# A nanobody against a Thomasclavelia PPM-type phosphatase domain

A phenylalanine on a strand near the target's N terminus is the landmark of this site, and all three binding loops (CDRs) of the starting nanobody reach it. The target is a PPM-type phosphatase domain-containing protein from Thomasclavelia, possibly just one domain of it. All structures and outcomes here are computed predictions about the interface, and none is measured.

Target sequence: MMIDVFSYLHIKKQKLKQKLPCEDYSMTYQDDIKTIAIISDGHGDRRCFRASYGSKFACYAALEILKPITDFSDNNLRKLSSQIIERWRHLVKEHYHDHHNNSIYLIYGATLSIIVLTNNKMILMNIGDSKCMTLFENDQFVSIIKNKSINPKSLSDPKIKMDIYVVRQLPKAIMFTSDGGGSFEDEREFVKKAENLYLTNRIKFHNNMLGLVDYFSSDDDVSMIWIYRRSGGENSENQS

Starting nanobody: EVQLVESGGGLVQAGGSLRLSCVASGIDVEFHNLAWYRQPPGNERDWVATILSQTTNYADSVKGRFTVSRDNAKNTLYLQMNSLEPEDTATYYCWDMNQNIWGQGTLVTVSS

This is the structural model for those sequences.
């Protein structure tokens, strides 16, 4: 199975003018059995003054736990999500150096959203309001994370648990974004147009994605990850 | 702080080969979507190649002639360029797509 992953990021334009750091972070990983895409959005609240470290640590925590895993059976997913949260807390404690502060996790407050694609299912583990727009072979469309009554959530919440979604039919296309990725009048049409451009003109696809993150960056840090599952082709990505 | 530093550019005759390197710090190249772009004189940057882990993608104009690879132990991305043509003349940039960080570029000149 050949899965393409392309990541795009733009810092909020006002942060550039003010010389403030980007608080979105993303990581991507792929091996023979899985593809992992991770977005973390550090909180803008002034009390979260190390949120850019918090989002980085969230991505490292997720990847450290998930990289060696070969068993993504449903009964293992809750345990994995808990281990990721525990690892994040450990990274925060190592970085902070002062272990007597009850609010140290708030200082690093961030969201975390994780896609794992295996050969037979898609898993989404989520804290926060990231968007996960999926398109299937029959052109069915599902936006997985919608209208949560508890938004946004934070890794800093002492009772936090990740929401876990299992999608047993593998999508052909995924547009995975931080909440800064804007609003689309017709998300299905957006993803279908993106797929068509991806398949017909890769250079223009990349330029269009750069334009989108630039456009939305007026309002927020923007992270977008495009994931495309190619049907078996004549060539692998490793051919000369 | 994330930094990407390209090297290996220079003057080469048409038909020749060069290998470009991009040394990264502040990230692990294994966990990022990385790319090579090039900017021909007087033109905009064009996509050349992308790598994530073991998956590579190439622009049609370089497919079969260029190979992108990485060395995780050295935290380095490579672009092997073979069968160079004058149209390959450009400044070549390494790009960390996840962090949107670019290197300074390295100039490649291919003479007839």
């Amino acid at each position: 199975m050949m899965i393409d992953v392309f990541s795009y990021l733009h810092i909020k334009k006002q942060k550039l003018k003010q010389k403030l750091p980007c608080e979105d972070y993303s990581m991507t990983y792929q091996d023979d059995i899985k593809t992992i895409a991770i977005i973390s959005d550090g909180h803008g609240d002034r009390r979260c003054f190390r949120a850019s470290y918090g989002s980085k640590f969230a991505c490292y925590a997720a990847l450290e736990i998930l990289k060696p895993i070969t068993d993504f059976s449903d009964n293992n997913l809750r345990k994995l999500s808990s281990q990721i949260i525990e690892r994040w807390r450990h990274l925060v404690k190592e970085h902070y150096h002062d272990h007597h502060n009850n609010s140290i996790y708030l200082i690093y407050g961030a969201t975390l959203s994780i896609i794992v694609l295996t050969n037979n299912k898609m898993i989404l583990m989520n804290i926060g309001d990231s968007k996960c727009m999926t398109l299937f072979e029959n052109d069915q469309f599902v936006s997985i994370i919608k209208n949560k009554s508890i938004n946004p959530k934070s890794l800093s919440d002492p009772k936090i648990k990740m929401d876990i979604y299992v999608v047993r039919q593998l999508p052909k296309a995924i547009m995975f974004t931080s909440d800064g990725g804007g609003s689309f009048e017709d998300e299905r049409e957006f993803v279908k147009k993106a797929e068509n451009l991806y398949l017909t003109n890769r250079i223009k696809f990349h330029n269009n994605m750069l334009g989108l993150v630039d456009y939305f960056s007026s309002d927020d840090d923007v992270s977008m990850i495009w994931i495309y599952r190619r049907s078996g082709g004549e060539n692998s990505e490793n051919q000369s | 702080e994330v930094q990407l530093v390209e090297s290996g550019g220079g003057l080469v005759q048409a038909g020749g080969s060069l290998r470009l390197s991009c040394v990264a710090s502040g990230i692990d190249v294994e966990f990022h979507n990385l790319a090579w772009y090039r900017q021909p004189p007087g033109n905009e940057r064009d996509w050349v190649a992308t790598i994530l882990s073991q998956t590579t993608n190439y622009a049609d104009s370089v497919k079969g002639r260029f190979t992108v690879s990485r060395d995780n132990a050295k935290n380095t991305l490579y672009l092997q360029m073979n069968s160079l043509e004058p149209e390959d003349t450009a400044t070549y940039y390494c790009w960390d797509m996840n962090q949107n960080i670019w290197g300074q570029g390295t100039l490649v000149t291919v003479s007839s």

Residues are numbered sequentially along each chain, without an antibody numbering scheme. Each design adds one mutation to the reference, the best binder so far, which at first is the starting nanobody.

1. Predicted affinity for the target following Gln54Arg, compared with the reference, increases. The CDR2 glutamine hydrogen-bonds to Asp32 in a target loop, and arginine turns this into a salt bridge. Giving the carboxylate a positively charged partner probably explains the gain. This design becomes the reference.

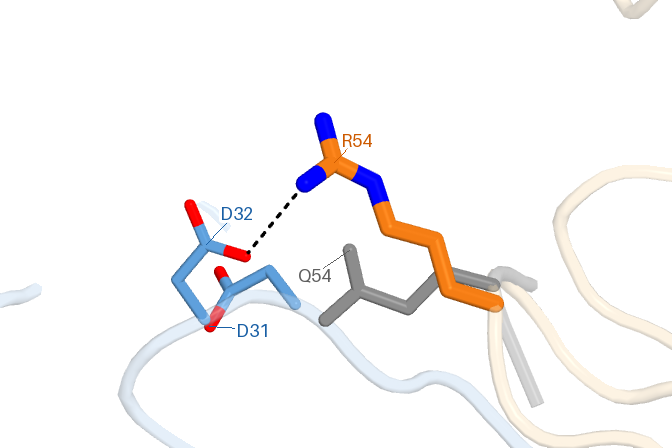
Gln54Arg near target Asp31 and Asp32, with the old side chain in gray, the new one in orange and target residues in blue. Here and below, any dashes link polar atoms that lie close in one sampled model; the text counts only contacts that most of the models share.

2. Once Asn98Gln is introduced, the modelled interaction weakens sharply. In CDR3, asparagine hydrogen-bonds to both the side chain and the backbone of target Ser26. Glutamine carries the same amide one carbon farther out, which may spoil that geometry, but the variant cannot be placed reliably on the target. The reference stands.

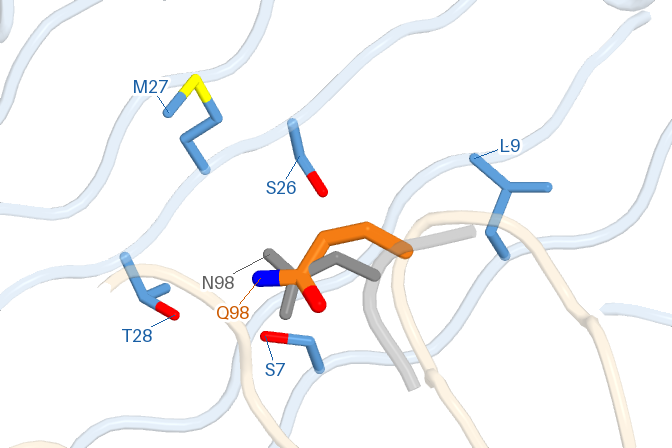
Asn98Gln laid onto the earlier design's pose, with target Ser7, Leu9, Ser26, Met27 and Thr28.

3. It seems from the prediction that the Gln99Glu variant binds far less strongly than the reference. This CDR3 glutamine rests against target Tyr25, and with glutamate no dependable complex emerges. The shape hardly changes, so the likely cost is a negative charge that must shed water beside an aromatic ring. Gln99 stays.

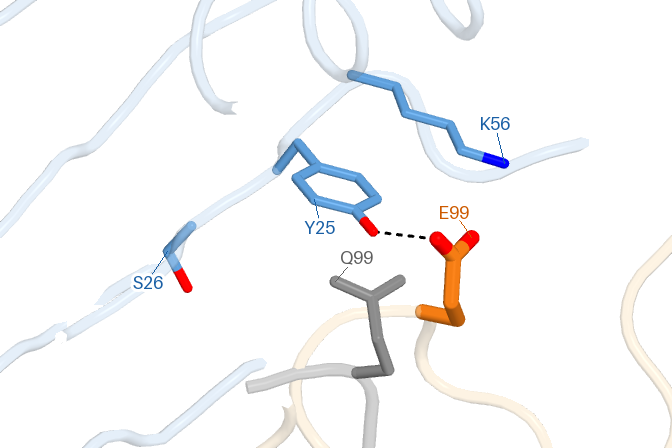
Gln99Glu with target Tyr25, Ser26 and Lys56.

4. Basically, Asn57Phe pushes predicted binding upward. The CDR2 asparagine hydrogen-bonds to target Asp4 and Arg202 and touches Phe6. Phenylalanine gives up those bonds and lies against Phe6 and Arg202, plausibly a good trade because rings pair well with both aromatic and arginine side chains. Binder Arg54 also gains contacts with target Gln30 and Asp31, while CDR1 loses some. The mutation is carried forward.

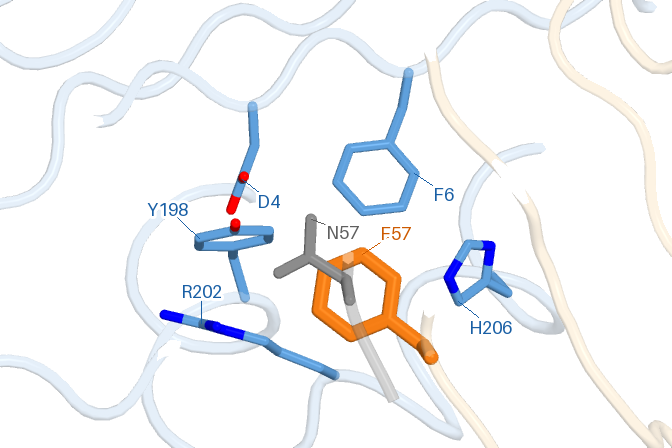
Asn57Phe with target Asp4, Phe6, Tyr198, Arg202 and His206.

5. With mutant His32Tyr, predicted binding is greatly diminished. The CDR1 histidine both touches target Tyr25 and hydrogen-bonds to it. Tyrosine is longer and lacks the ring nitrogens, so it may be unable to do both jobs, although the variant's placement is too uncertain to tell. The reference keeps His32.

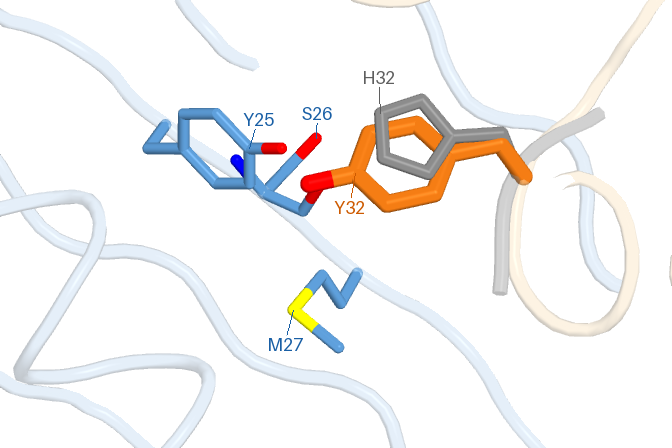
His32Tyr laid onto the earlier design's pose, with target Tyr25, Ser26 and Met27.

6. Computed affinity following Ser53Phe decreases steeply. The small CDR2 serine touches target Gln30, whereas phenylalanine spreads across Val5, Thr28, Tyr29 and Gln30. However, binder Arg54 loses its hold on target Gln30 and the Asp31 backbone, and binder Asp28 no longer rests on target Tyr60. The ring probably wins its contacts by displacing its neighbours, and it is dropped.

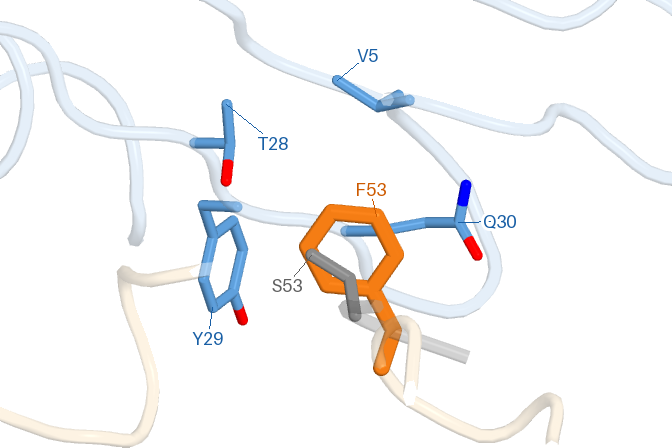
Ser53Phe with target Val5, Thr28, Tyr29 and Gln30.

7. Once Phe31Asp is introduced, the predicted interaction becomes much weaker. This CDR1 ring nestles among target Met27 and Tyr29, on a strand, and Tyr60 and Leu63, on a helix, while its backbone pairs with Thr28. The aspartate variant has no trustworthy placement. A short, charged side chain presumably leaves this hydrophobic pocket unfilled, and the reference is unchanged.

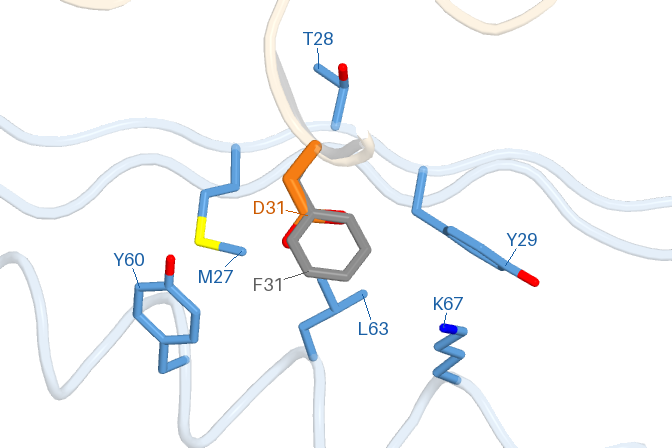
Phe31Asp laid onto the earlier design's pose, with target Met27, Thr28, Tyr29, Tyr60, Leu63 and Lys67.

8. The Phe31Trp variant seems, by computation, to bind far less strongly than the reference. Tryptophan keeps the aromatic character that the same pocket appears to suit, yet it too gives no convincing complex. Its double ring may be too wide to fit while the backbone pairs with target Thr28. It is set aside.

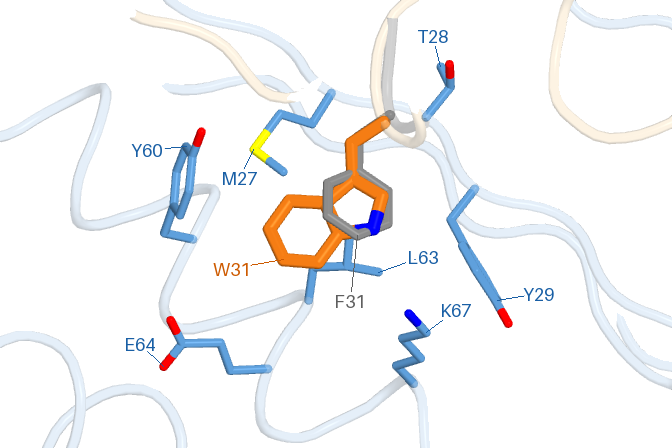
Phe31Trp with target Met27, Thr28, Tyr29, Tyr60, Leu63, Glu64 and Lys67.

9. Leu52Trp pushes predicted binding a long way downward. The CDR2 leucine lies along target Asp4, Val5 and Phe6. Tryptophan keeps Val5 but shifts toward Gln30 and Thr28, hydrogen-bonding to the latter. Binder Ser53 and Arg54 both lose contact with target Gln30, which suggests that the large ring crowds them out. Leu52 remains.

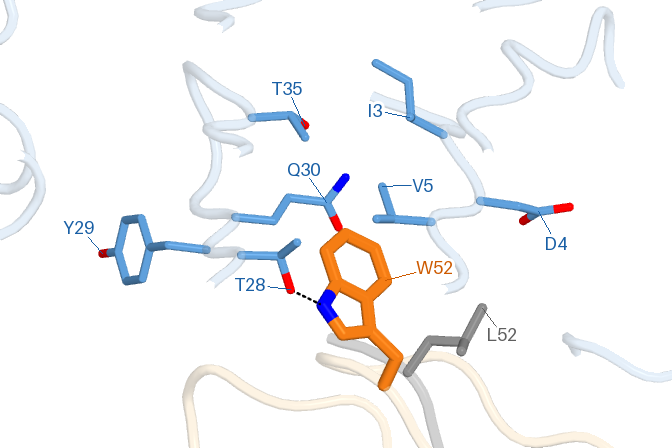
Leu52Trp with target Ile3, Asp4, Val5, Thr28, Tyr29, Gln30 and Thr35.

10. With mutant Leu52Tyr, modelled binding is severely diminished. Tyrosine gives up leucine's contact with target Phe6 and makes hydrogen bonds to Ile3 and Asp4. Meanwhile binder Arg54 lets go of target Gln30 and the Asp31 backbone, and binder Asn33 loses the backbone of target Ser7. Bulk again seems to disturb more than the new bonds repay, so the reference holds.

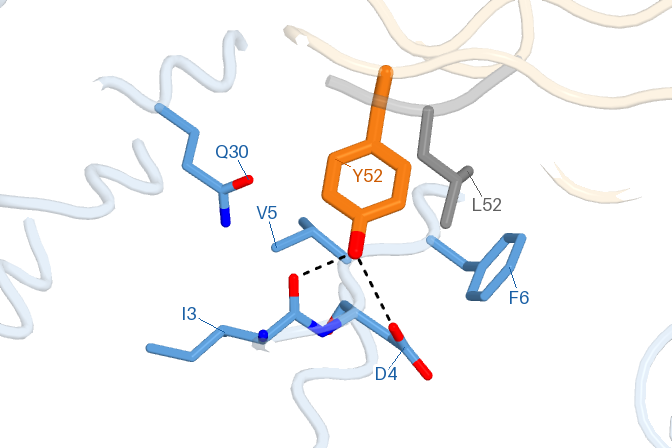
Leu52Tyr with target Ile3, Asp4, Val5, Phe6 and Gln30.

11. Predicted affinity following Leu52Thr is roughly maintained. Threonine only grazes target Val5, surrendering most of leucine's contacts, while binder Thr55 picks up target Asn238. Taken with the two aromatic variants, this suggests that staying compact matters more here than touching the strand. With no clear gain, the reference keeps leucine.

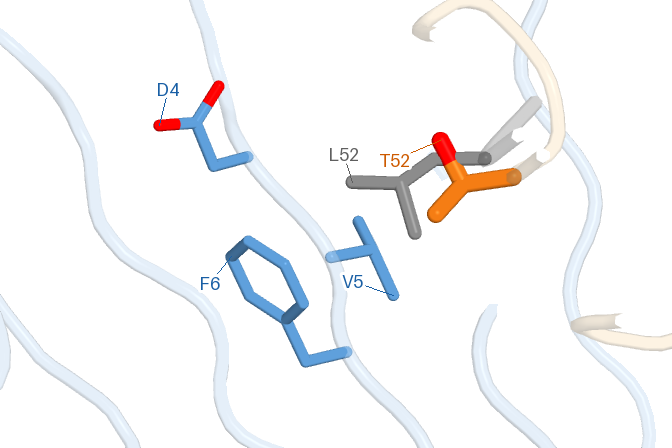
Leu52Thr with target Asp4, Val5 and Phe6.

12. Once Phe31Tyr is introduced, the computed interaction strengthens. Tyrosine retains the ring's contacts with target Met27, Tyr29, Tyr60 and Leu63, along with the backbone pairing to Thr28. It also hydrogen-bonds to target Lys67. The added hydroxyl probably helps because it finds a polar partner without changing how the ring fits. This design is the new reference.

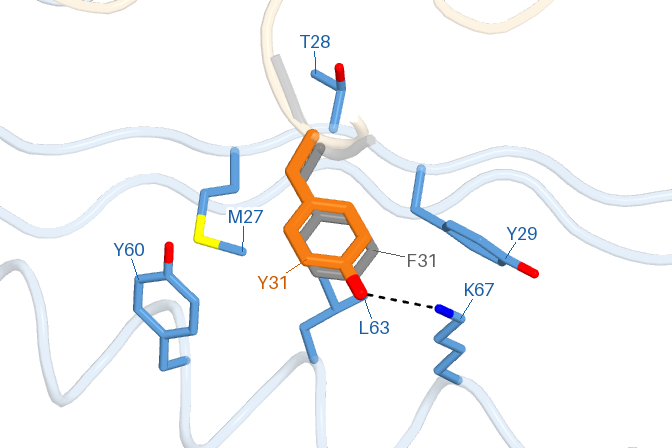
Phe31Tyr with target Met27, Thr28, Tyr29, Tyr60, Leu63 and Lys67.

13. On this updated background, the Asn98Gln variant is predicted to bind less strongly than the reference. This time there is a complex to inspect. Asparagine bridges target Ser7 and Ser26, whereas glutamine keeps only Ser7, and binder Asn33 swaps its backbone partner from target Ser7 to Val5. Both tests suggest that the shorter amide has the appropriate reach, and Asn98 stays.

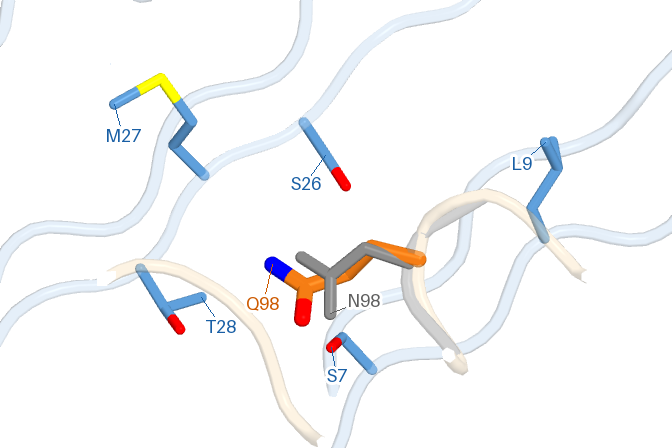
Asn98Gln with target Ser7, Leu9, Ser26, Met27 and Thr28.

14. Tyr31Gln pushes modelled binding sharply downward. Glutamine still touches target Met27 and Leu63 and keeps the backbone pairing with Thr28, but it loses Tyr29, Tyr60 and the bond to Lys67. Binder Asp28 also loses its backbone bond to target Tyr60. A flexible polar chain apparently cannot stand in for the ring, so Tyr31 is retained.

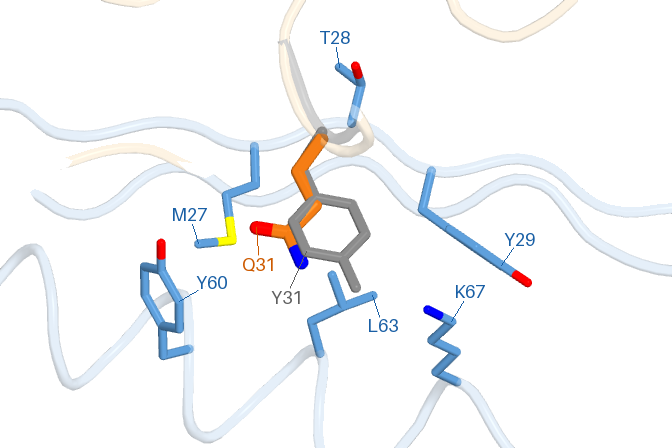
Tyr31Gln with target Met27, Thr28, Tyr29, Tyr60, Leu63 and Lys67.

15. With mutant Asn33His, expected binding is strongly diminished. The CDR1 asparagine hydrogen-bonds to the backbone and side chain of target Ser7. Histidine can also donate and accept hydrogen bonds, but its rigid ring may not fit so close to the strand. The complex is too uncertain to check this, and the reference stands.

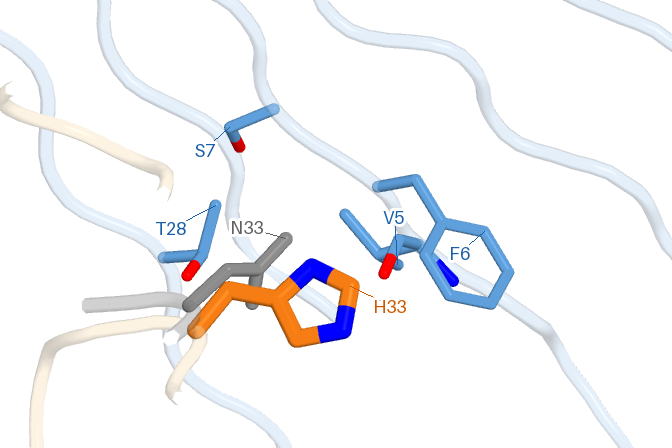
Asn33His with target Val5, Phe6, Ser7 and Thr28.

16. Predicted affinity following Thr50Asn decreases markedly. The CDR2 threonine only brushes target His206, and asparagine instead meets Phe6. Some contacts appear elsewhere, but binder Asp28, Asn33 and Tyr37 lose hydrogen bonds to target Tyr60, Ser7 and His206, respectively. These scattered losses hint at a shifted fit, though the local contacts do not explain so large a drop. Thr50 stays.

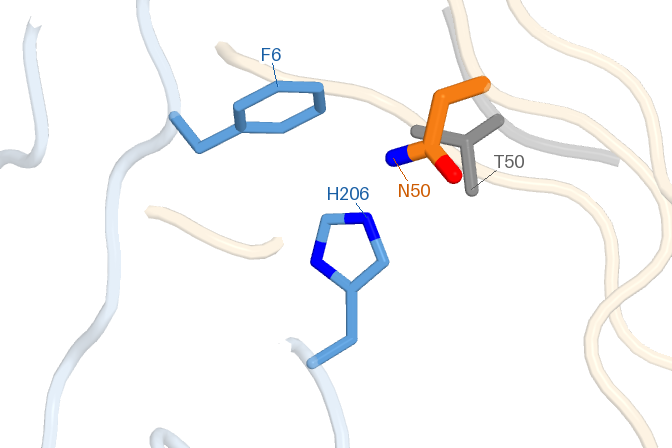
Thr50Asn with target Phe6 and His206.

The best binder overall is design 12, which combines Gln54Arg, Asn57Phe and Phe31Tyr. It is predicted to bind far better than the starting nanobody, and its interface is modelled with confidence.

Final nanobody: EVQLVESGGGLVQAGGSLRLSCVASGIDVEYHNLAWYRQPPGNERDWVATILSRTTFYADSVKGRFTVSRDNAKNTLYLQMNSLEPEDTATYYCWDMNQNIWGQGTLVTVSS

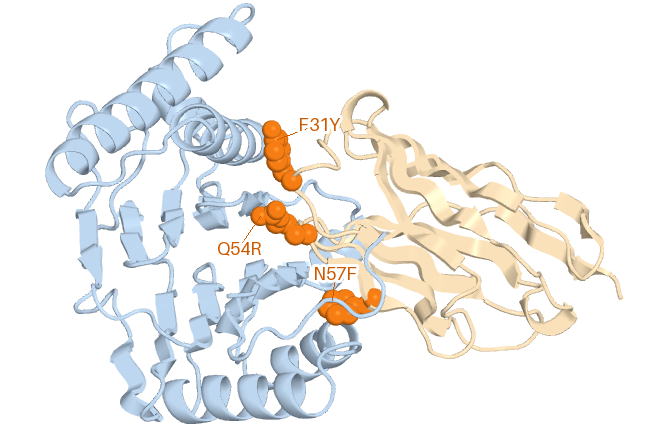
The final complex, with the target in pale blue, the binder in pale orange and the side chains that differ from the start as orange spheres.

For this target, the predictions favor a single aromatic ring at binder position 31, filling the pocket of target Met27, Tyr29, Tyr60 and Leu63, preferably tyrosine to reach Lys67. They favor phenylalanine at binder position 57, against target Phe6 and Arg202, and arginine at 54, opposite target Asp32. Along the target's strands, they favor precisely sized polar residues: binder Asn33 and Asn98 for target Ser7 and Ser26, and binder His32 and neutral Gln99 for target Tyr25.

The same predictions favor keeping threonine at binder position 50 and compact side chains at 52 and 53. They argue against aromatic bulk at those last two positions, against a double ring or a nonaromatic polar residue at 31, against negative charge at 99, and against enlarging the side chains at 32, 33 and 98.